The target was a cyanovirin-N homolog from leotiomyceta: MSFHVTAEDARIEVRDNRTILFARLRREDGEWNDASYELDQIIGNNDGHFQWGGQNFTETAEDIRFHPKEGAAEQPILRARLRDCNGEFHDRDVNLTEIVENVNGEFQAKF

The starting nanobody, numbered sequentially along its chain, was: QVQLVESGGGLVQAEGSLRLSCLVSGDSFSLGVLGWYRQAPGKQREFVARILAAGSTSYADSVRGRFTISKDNSKKTLYLQMGSLQPEDTAVYYCRLKHGGDYWGQGTQVTVSS

The predicted pose of the binder on its target:
């Protein structure tokens, strides 16, 4: 189940070189759960590109922000400037519906 | 455009071994999640093994302990080492890259005779 249509109040917090996704996720029984997921467990930075199934992208990122309902399709887009191997930063984005899903009120990696 | 080409399939006797390879074109090899799937005649395609960009691996219960997924970033090649093969492992094996979308190879046939 795509998390963004079964979630409320999706947001991120960036602290201590970690980016954490928070939301209220709908359970299969219809109740809601306050859930979180540390995105650095599954997102990395490889030479200035988001790496799916990587780690620790926050350590080499700047200007990390989240748009829970971006565009007409209202997609949850994470944006950041990622440092490449030459020290140069590049604007990148990733659609979090490709990264995590809602499983009975809890975030799980979608791999 | 990303292309995936599997090789290494063939006919092997039970308890035998094979190594599958998947050559991936393009720059996404090191950025995505790579995996092997298989489809036996009359059945749905099923997960076999996956390797994350950082190297962490996962296996279907039916192959754990017998199959090993690995990759070589310099050769842009994904591998599946298959050991202790059984007739139930007979299937077309597909490699998959997930990065921005799903990309699949055409598959390679593995046939395990009793």
């Amino acid at each position: 189940m795509s998390f963004h249509v079964t979630a409320e109040d999706a947001r991120i917090e960036v602290r201590d070189n970690r980016t954490i996704l928070f939301a209220r996720l709908r359970r299969e029984d219809g109740e809601w759960n306050d859930a979180s997921y540390e995105l650095d467990q599954i997102i990395g930075n490889n030479d200035g590109h988001f790496q799916w199934g990587g780690q620790n992208f926050t350590e080499t990122a700047e200007d990390i922000r989240f748009h829970p309902k971006e565009g007409a399709a209202e997609q949850p887009i994470l944006r950041a400037r990622l440092r490449d191997c030459n020290g140069e930063f590049h604007d990148r984005d990733v659609n979090l519906t490709e990264i995590v899903e809602n499983v009975n009120g809890e975030f799980q990696a979608k791999f | 455009q990303v292309q995936l080409v599997e090789s290494g399939g063939g006919l092997v006797q039970a308890e035998g071994s094979l190594r599958l390879s998947c050559l991936v074109s393009g720059d996404s090899f090191s950025l995505g999640v790579l995996g092997w799937y298989r489809q036996a005649p009359g059945k749905q395609r099923e997960f076999v093994a996956r390797i994350l960009a950082a190297g962490s691996t996962s296996y279907a219960d039916s192959v754990r302990g017998r199959f090993t997924i690995s990759k070589d970033n310099s050769k842009k090649t994904l591998y599946l080492q298959m050991g202790s093969l059984q007739p139930e492992d007979t299937a077309v094996y597909y490699c998959r890259l997930k990065h921005g979308g799903d990309y699949w190879g055409q598959g390679t046939q593995v046939t395990v005779s009793s």

Every structure and effect described here came from computer prediction rather than measurement.

We began with three binder replacements: L52->H, A54->H and G100->M. In CDR2, L52 rested on target G53, while A54 shared a backbone hydrogen bond with that glycine and touched target G54 and Q55. G100, in CDR3, grazed target W52 and E98. The mutant was classified as reducing predicted affinity. No reliable pose emerged, and no single replacement could be blamed.

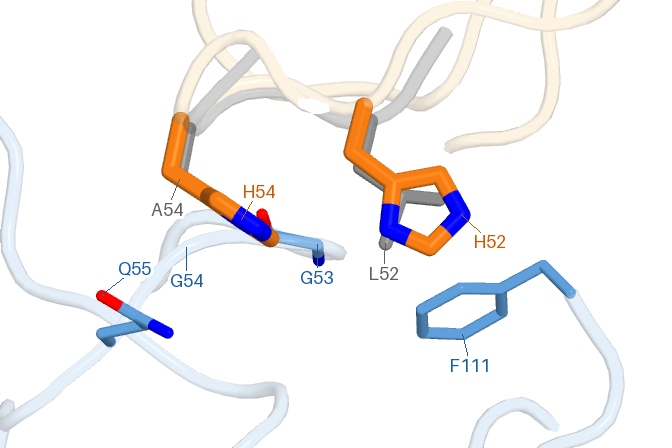
A54->H and L52->H beside target G53, G54, Q55 and F111, with old side chains gray, new ones orange and target residues blue. Dashes in these pictures mark polar contacts in a single prediction; the description keeps to bonds found in a majority of the models.

The next step tried A54->I alone, at the alanine facing target G53, G54 and Q55. In this variant, the predicted interaction was roughly preserved. Isoleucine kept the packing but lost the backbone bond, suggesting some tolerance here. The starting design remained the current lead.

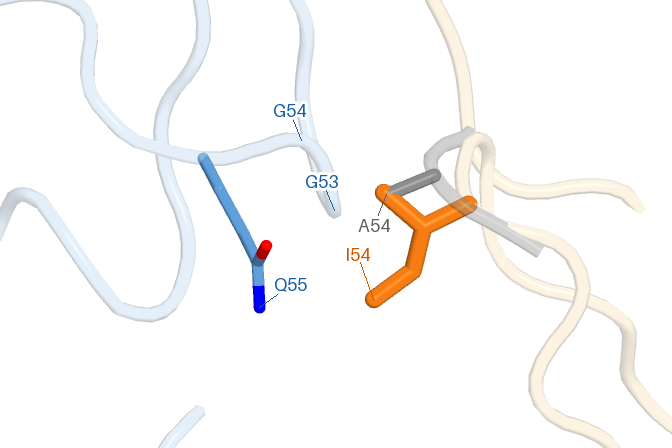
A54->I beside target G53, G54 and Q55.

Then came K98->H in CDR3, where lysine lay against target W52 and F111. Judged against the current lead, the variant's modelled hold was looser. Histidine touched the same aromatic residues, so the contacts did not explain the loss.

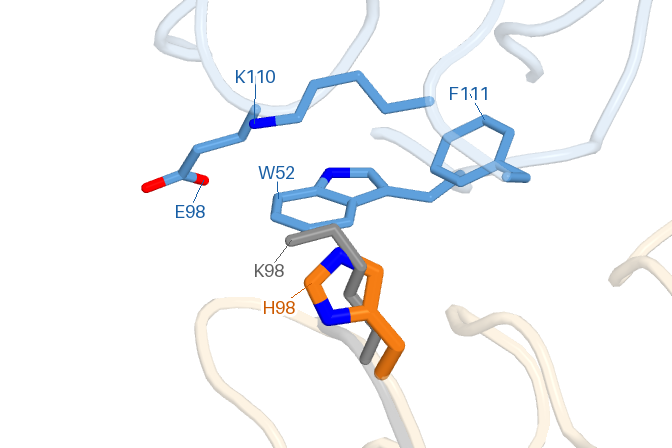
K98->H near target W52, E98, K110 and F111.

In CDR1, S30->D replaced a serine whose backbone hydrogen-bonded to target Q51. In terms of predicted binding, the variant was superior to the current lead and took its place. Aspartate kept that bond without adding contacts, leaving the reason unclear.

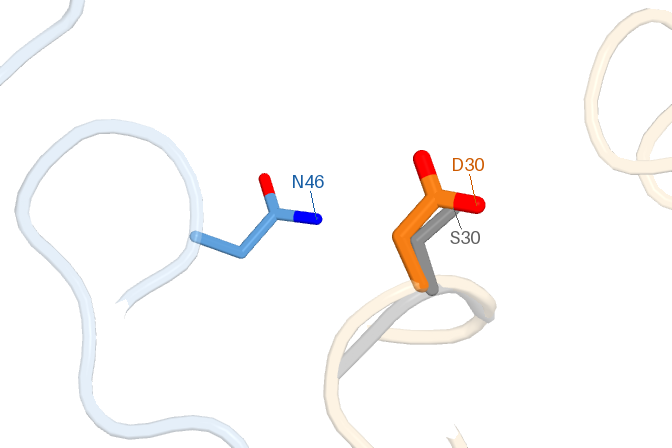
S30->D beside target N46.

G100->R put a long, positive side chain where the binder's glycine had only brushed target W52. Against the current lead, it was predicted to give a better binder, and it was carried forward. Arginine lay on target W52, formed a salt bridge with target D93 and hydrogen-bonded to that residue's backbone, while its own backbone bonded to target E98. Its reach and charge probably suited this pairing of an aromatic ring with a nearby acid.

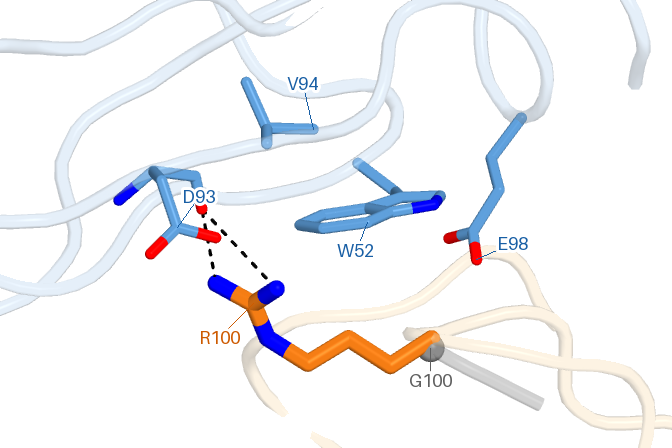
G100->R among target W52, D93, V94 and E98.

L31->F enlarged a CDR1 leucine that nestled against target N46 and H49 and paired backbones with target W52. With this replacement, the binder was predicted to hold the target far less firmly. Phenylalanine retained those contacts, so they offered no explanation, though a rigid ring may have fitted less comfortably.

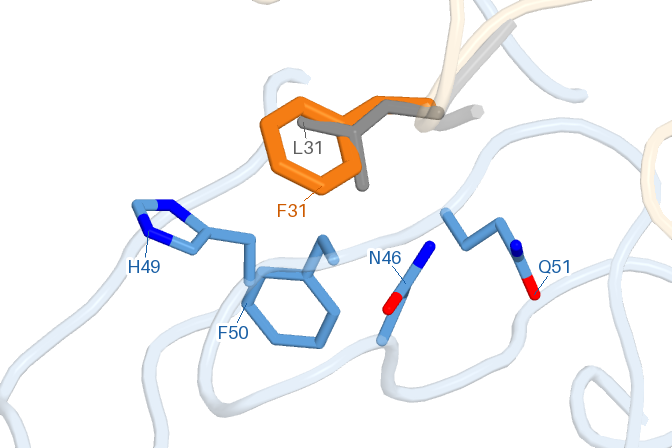
L31->F beside target N46, H49, F50 and Q51.

K98->F returned to the CDR3 lysine, now touching target W52, E98 and F111. The mutant was computed to be about affinity-neutral and was not kept. Phenylalanine met the same partners, but binder R50 lost its hydrogen bond to target F111, and binder L52 lost contact with that residue. Positive charge at position 98 seemed dispensable in this design.

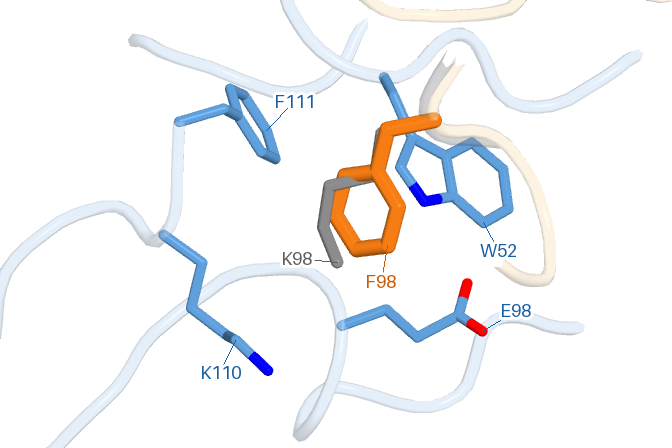
K98->F near target W52, E98, K110 and F111.

G32->S added a small polar side chain in CDR1, where glycine skimmed target W52. In this variant, the modelled interaction was weakened. Serine still hardly reached W52. Binder L31 gained contact with target Q51, but binder A53 lost its backbone bond to target G53, and binder A54 left target Q55. The added atoms may have shifted how neighbouring CDR2 sat.

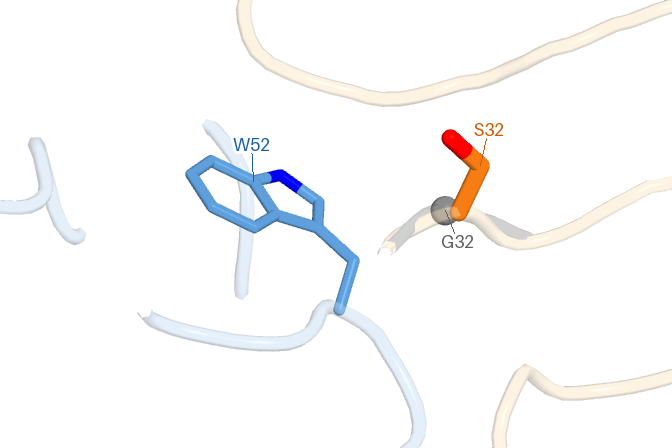
G32->S beside target W52.

L52->Y replaced the CDR2 leucine lying against target G53 and F111. Judged against the current lead, the predicted grip was looser. Tyrosine had the same neighbours, so the cause was uncertain; perhaps the space suited a smaller, aliphatic side chain.

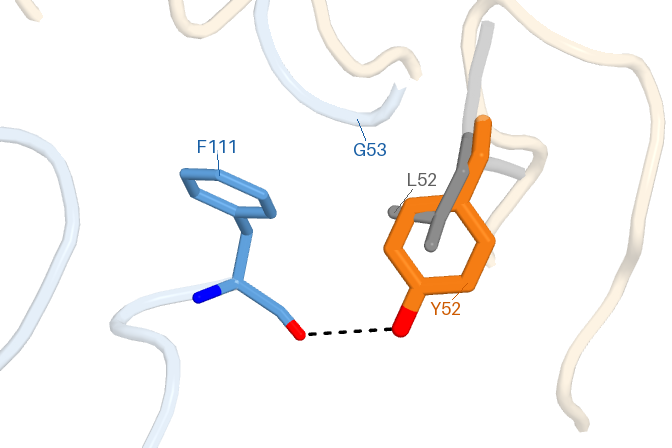
L52->Y beside target G53 and F111.

R50->E reversed the charge of a CDR2 arginine that leaned on target F111 and hydrogen-bonded to its backbone. For predicted binding, this made the nanobody far inferior to the current lead, and it could not be placed with confidence. F111 ended the target chain, so an acid may have been repelled by the terminal carboxylate, besides being unable to donate arginine's hydrogen bond.

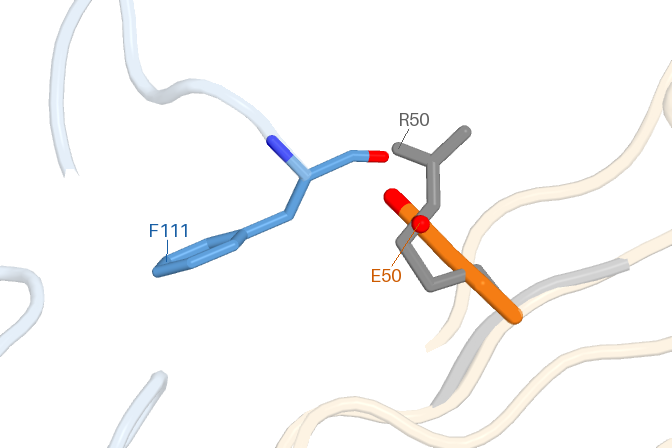
R50->E near target F111, with the variant laid onto the earlier design's pose.

Another step combined D30->S, A53->V and R100->F. Binder D30 bonded through its backbone to target Q51, binder A53 touched Q51 and paired backbones with target G53, and binder R100 engaged target W52, D93 and E98. Against the current lead, the trio was predicted to leave a much poorer binder. No dependable pose was found. Removing two earlier gains plausibly contributed, although valine's effect could not be separated.

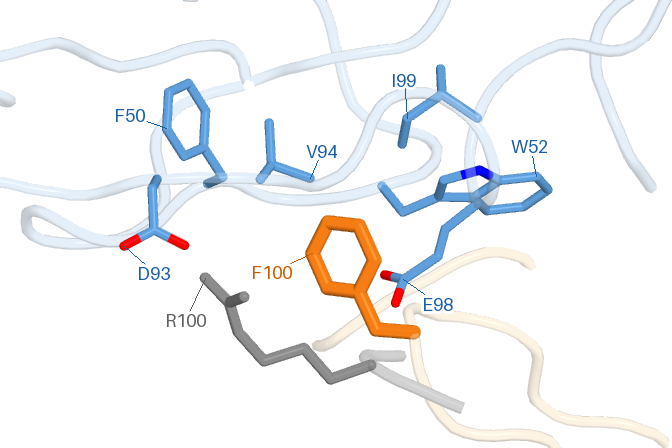
R100->F among target F50, W52, D93, V94, E98 and I99.

Next, D30->R, A53->G and A54->G came together. The binder's aspartate had its backbone bond to target Q51; both alanines bonded to the backbone of target G53, with A53 also touching target Q51 and A54 target Q55. With these replacements, the binder was expected to hold the target more firmly, and it became the current lead.

R30 kept the Q51 bond and added hydrogen bonds to the side chain and backbone of target N46. Binder G53 bonded to target Q51 and the backbone of target W52, while binder G54 stayed paired with target G53. Binder K98 lost contact with target F111. Arginine's reach and the glycines' flexibility may both have helped, but neither was tested alone.

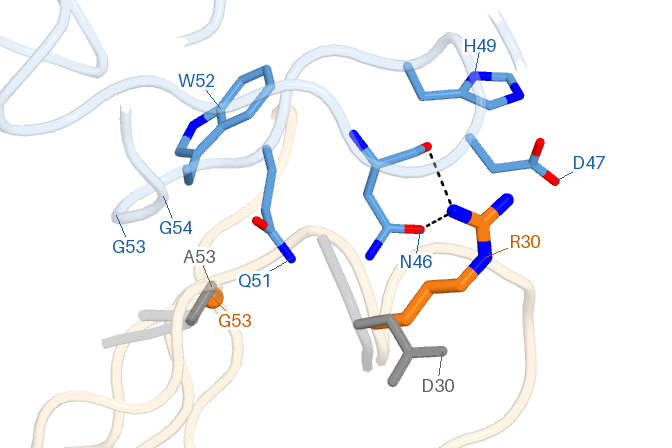
A53->G and D30->R near target N46, D47, H49, Q51, W52, G53 and G54.

R100->P replaced the CDR3 arginine spanning target W52, D93 and E98. The prediction classed this mutant as strongly affinity-reducing. Proline kept only the W52 contact, and binder K98 lost a hydrogen bond it had been making to the backbone of target K110. Lacking both a charge and a backbone NH, proline presumably could not sustain this polar network.

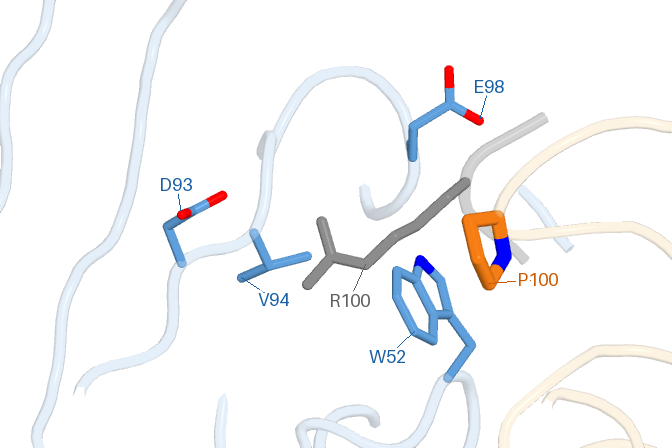
R100->P among target W52, D93, V94 and E98.

R30->S, L52->F and G53->A followed as a group. Binder R30 bonded to target N46 and Q51, binder L52 touched target G53 and F111, and binder G53 bonded to target Q51 and W52. In this variant, the computed interaction was greatly weakened. Serine lost the N46 bonds, phenylalanine kept leucine's partners, and alanine merely rested on Q51. Binder G54 also lost its bond to target G53. The missing hydrogen bonds were a likely cause, though each replacement's share was unknown.

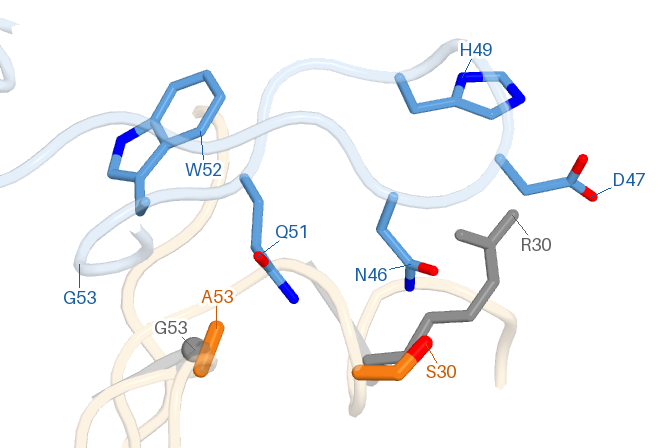
R30->S and G53->A near target N46, D47, H49, Q51, W52 and G53.

H99->N exchanged a CDR3 histidine that sat against target W52. Compared with the current lead, the variant's predicted hold was far looser. Asparagine still touched W52, but hydrogen bonds vanished from binder R30 to the target N46 backbone, binder K98 to target K110, and binder R100 to target E98. The histidine ring may have helped seat the wider interface.

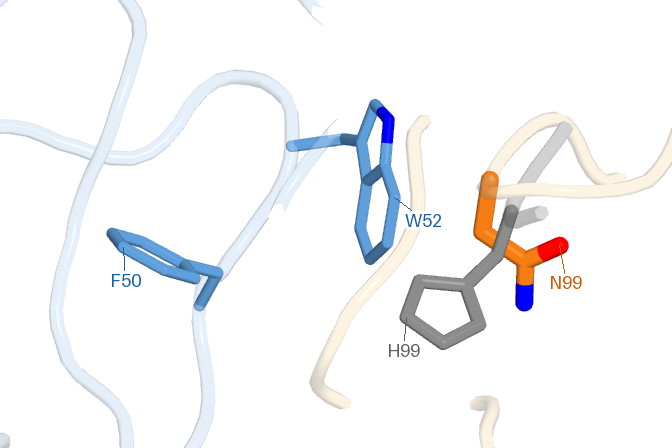
H99->N beside target F50 and W52.

S56->G trimmed a CDR2 serine that had no lasting contact with the target. In modelled binding, the variant was about on par with the current lead, and it was not adopted. Glycine made no consistent contact either, which probably explained the indifference.

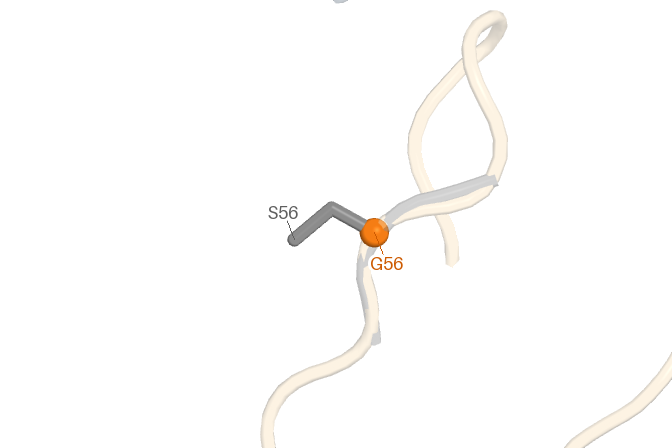
S56->G, with no target residue near enough to draw.

G32->P, G54->T and K98->L altered all three loops. Binder G32 grazed target W52, binder G54 paired backbones with target G53, and binder K98 bonded to the backbone of target K110. Against the current lead, the combination was predicted to make a far poorer binder. It yielded no trustworthy pose. Restricting two flexible glycines may have distorted the loops, but the replacements could not be judged separately.

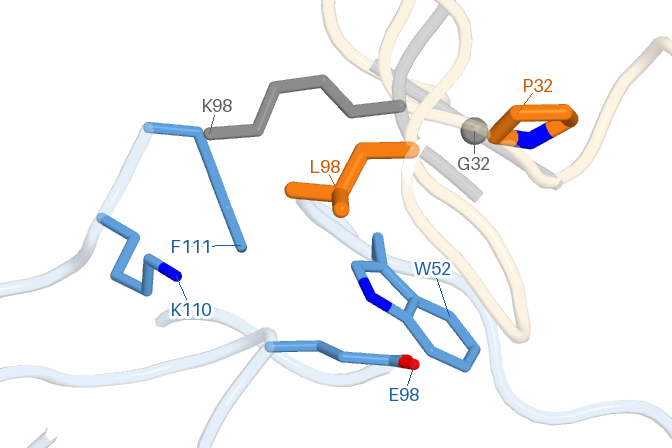
K98->L and G32->P near target W52, E98, K110 and F111.

The best design overall carried S30->R, A53->G, A54->G and G100->R relative to the start. It had a confidently modelled interface and was predicted to bind far better than the starting nanobody: QVQLVESGGGLVQAEGSLRLSCLVSGDSFRLGVLGWYRQAPGKQREFVARILGGGSTSYADSVRGRFTISKDNSKKTLYLQMGSLQPEDTAVYYCRLKHRGDYWGQGTQVTVSS

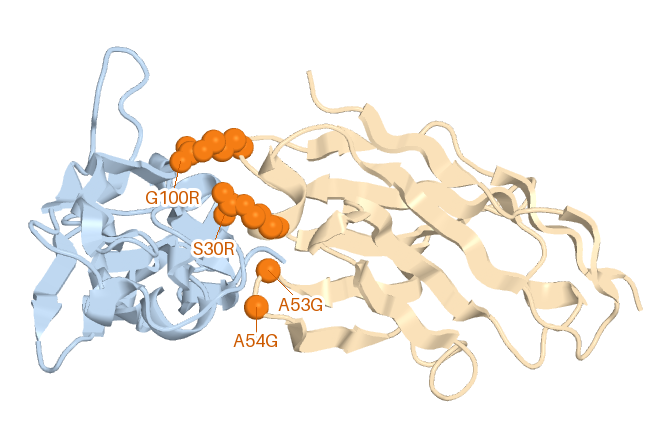
The whole final complex, with the target pale blue, the binder pale orange and side chains that differ from the start as orange spheres.

So what did this target want? The predictions favored a binder gathered around target W52, with V33, a histidine at 99 and an arginine at 100 against it, the arginine also reaching target D93. They favored arginine at binder position 50 beside target F111, and leucines at 31 and 52. Arginine at 30, reaching target N46, was favored as a set with glycines at 53 and 54, whose backbones bonded along target Q51 to G53.

Binder position 56 tolerated glycine, and in earlier designs 54 tolerated isoleucine and 98 phenylalanine, though 98 fared worse with histidine. The predictions argued against aromatic rings at 31 or 52, serine in place of glycine at 32, an acid at 50, asparagine at 99 and proline at 100.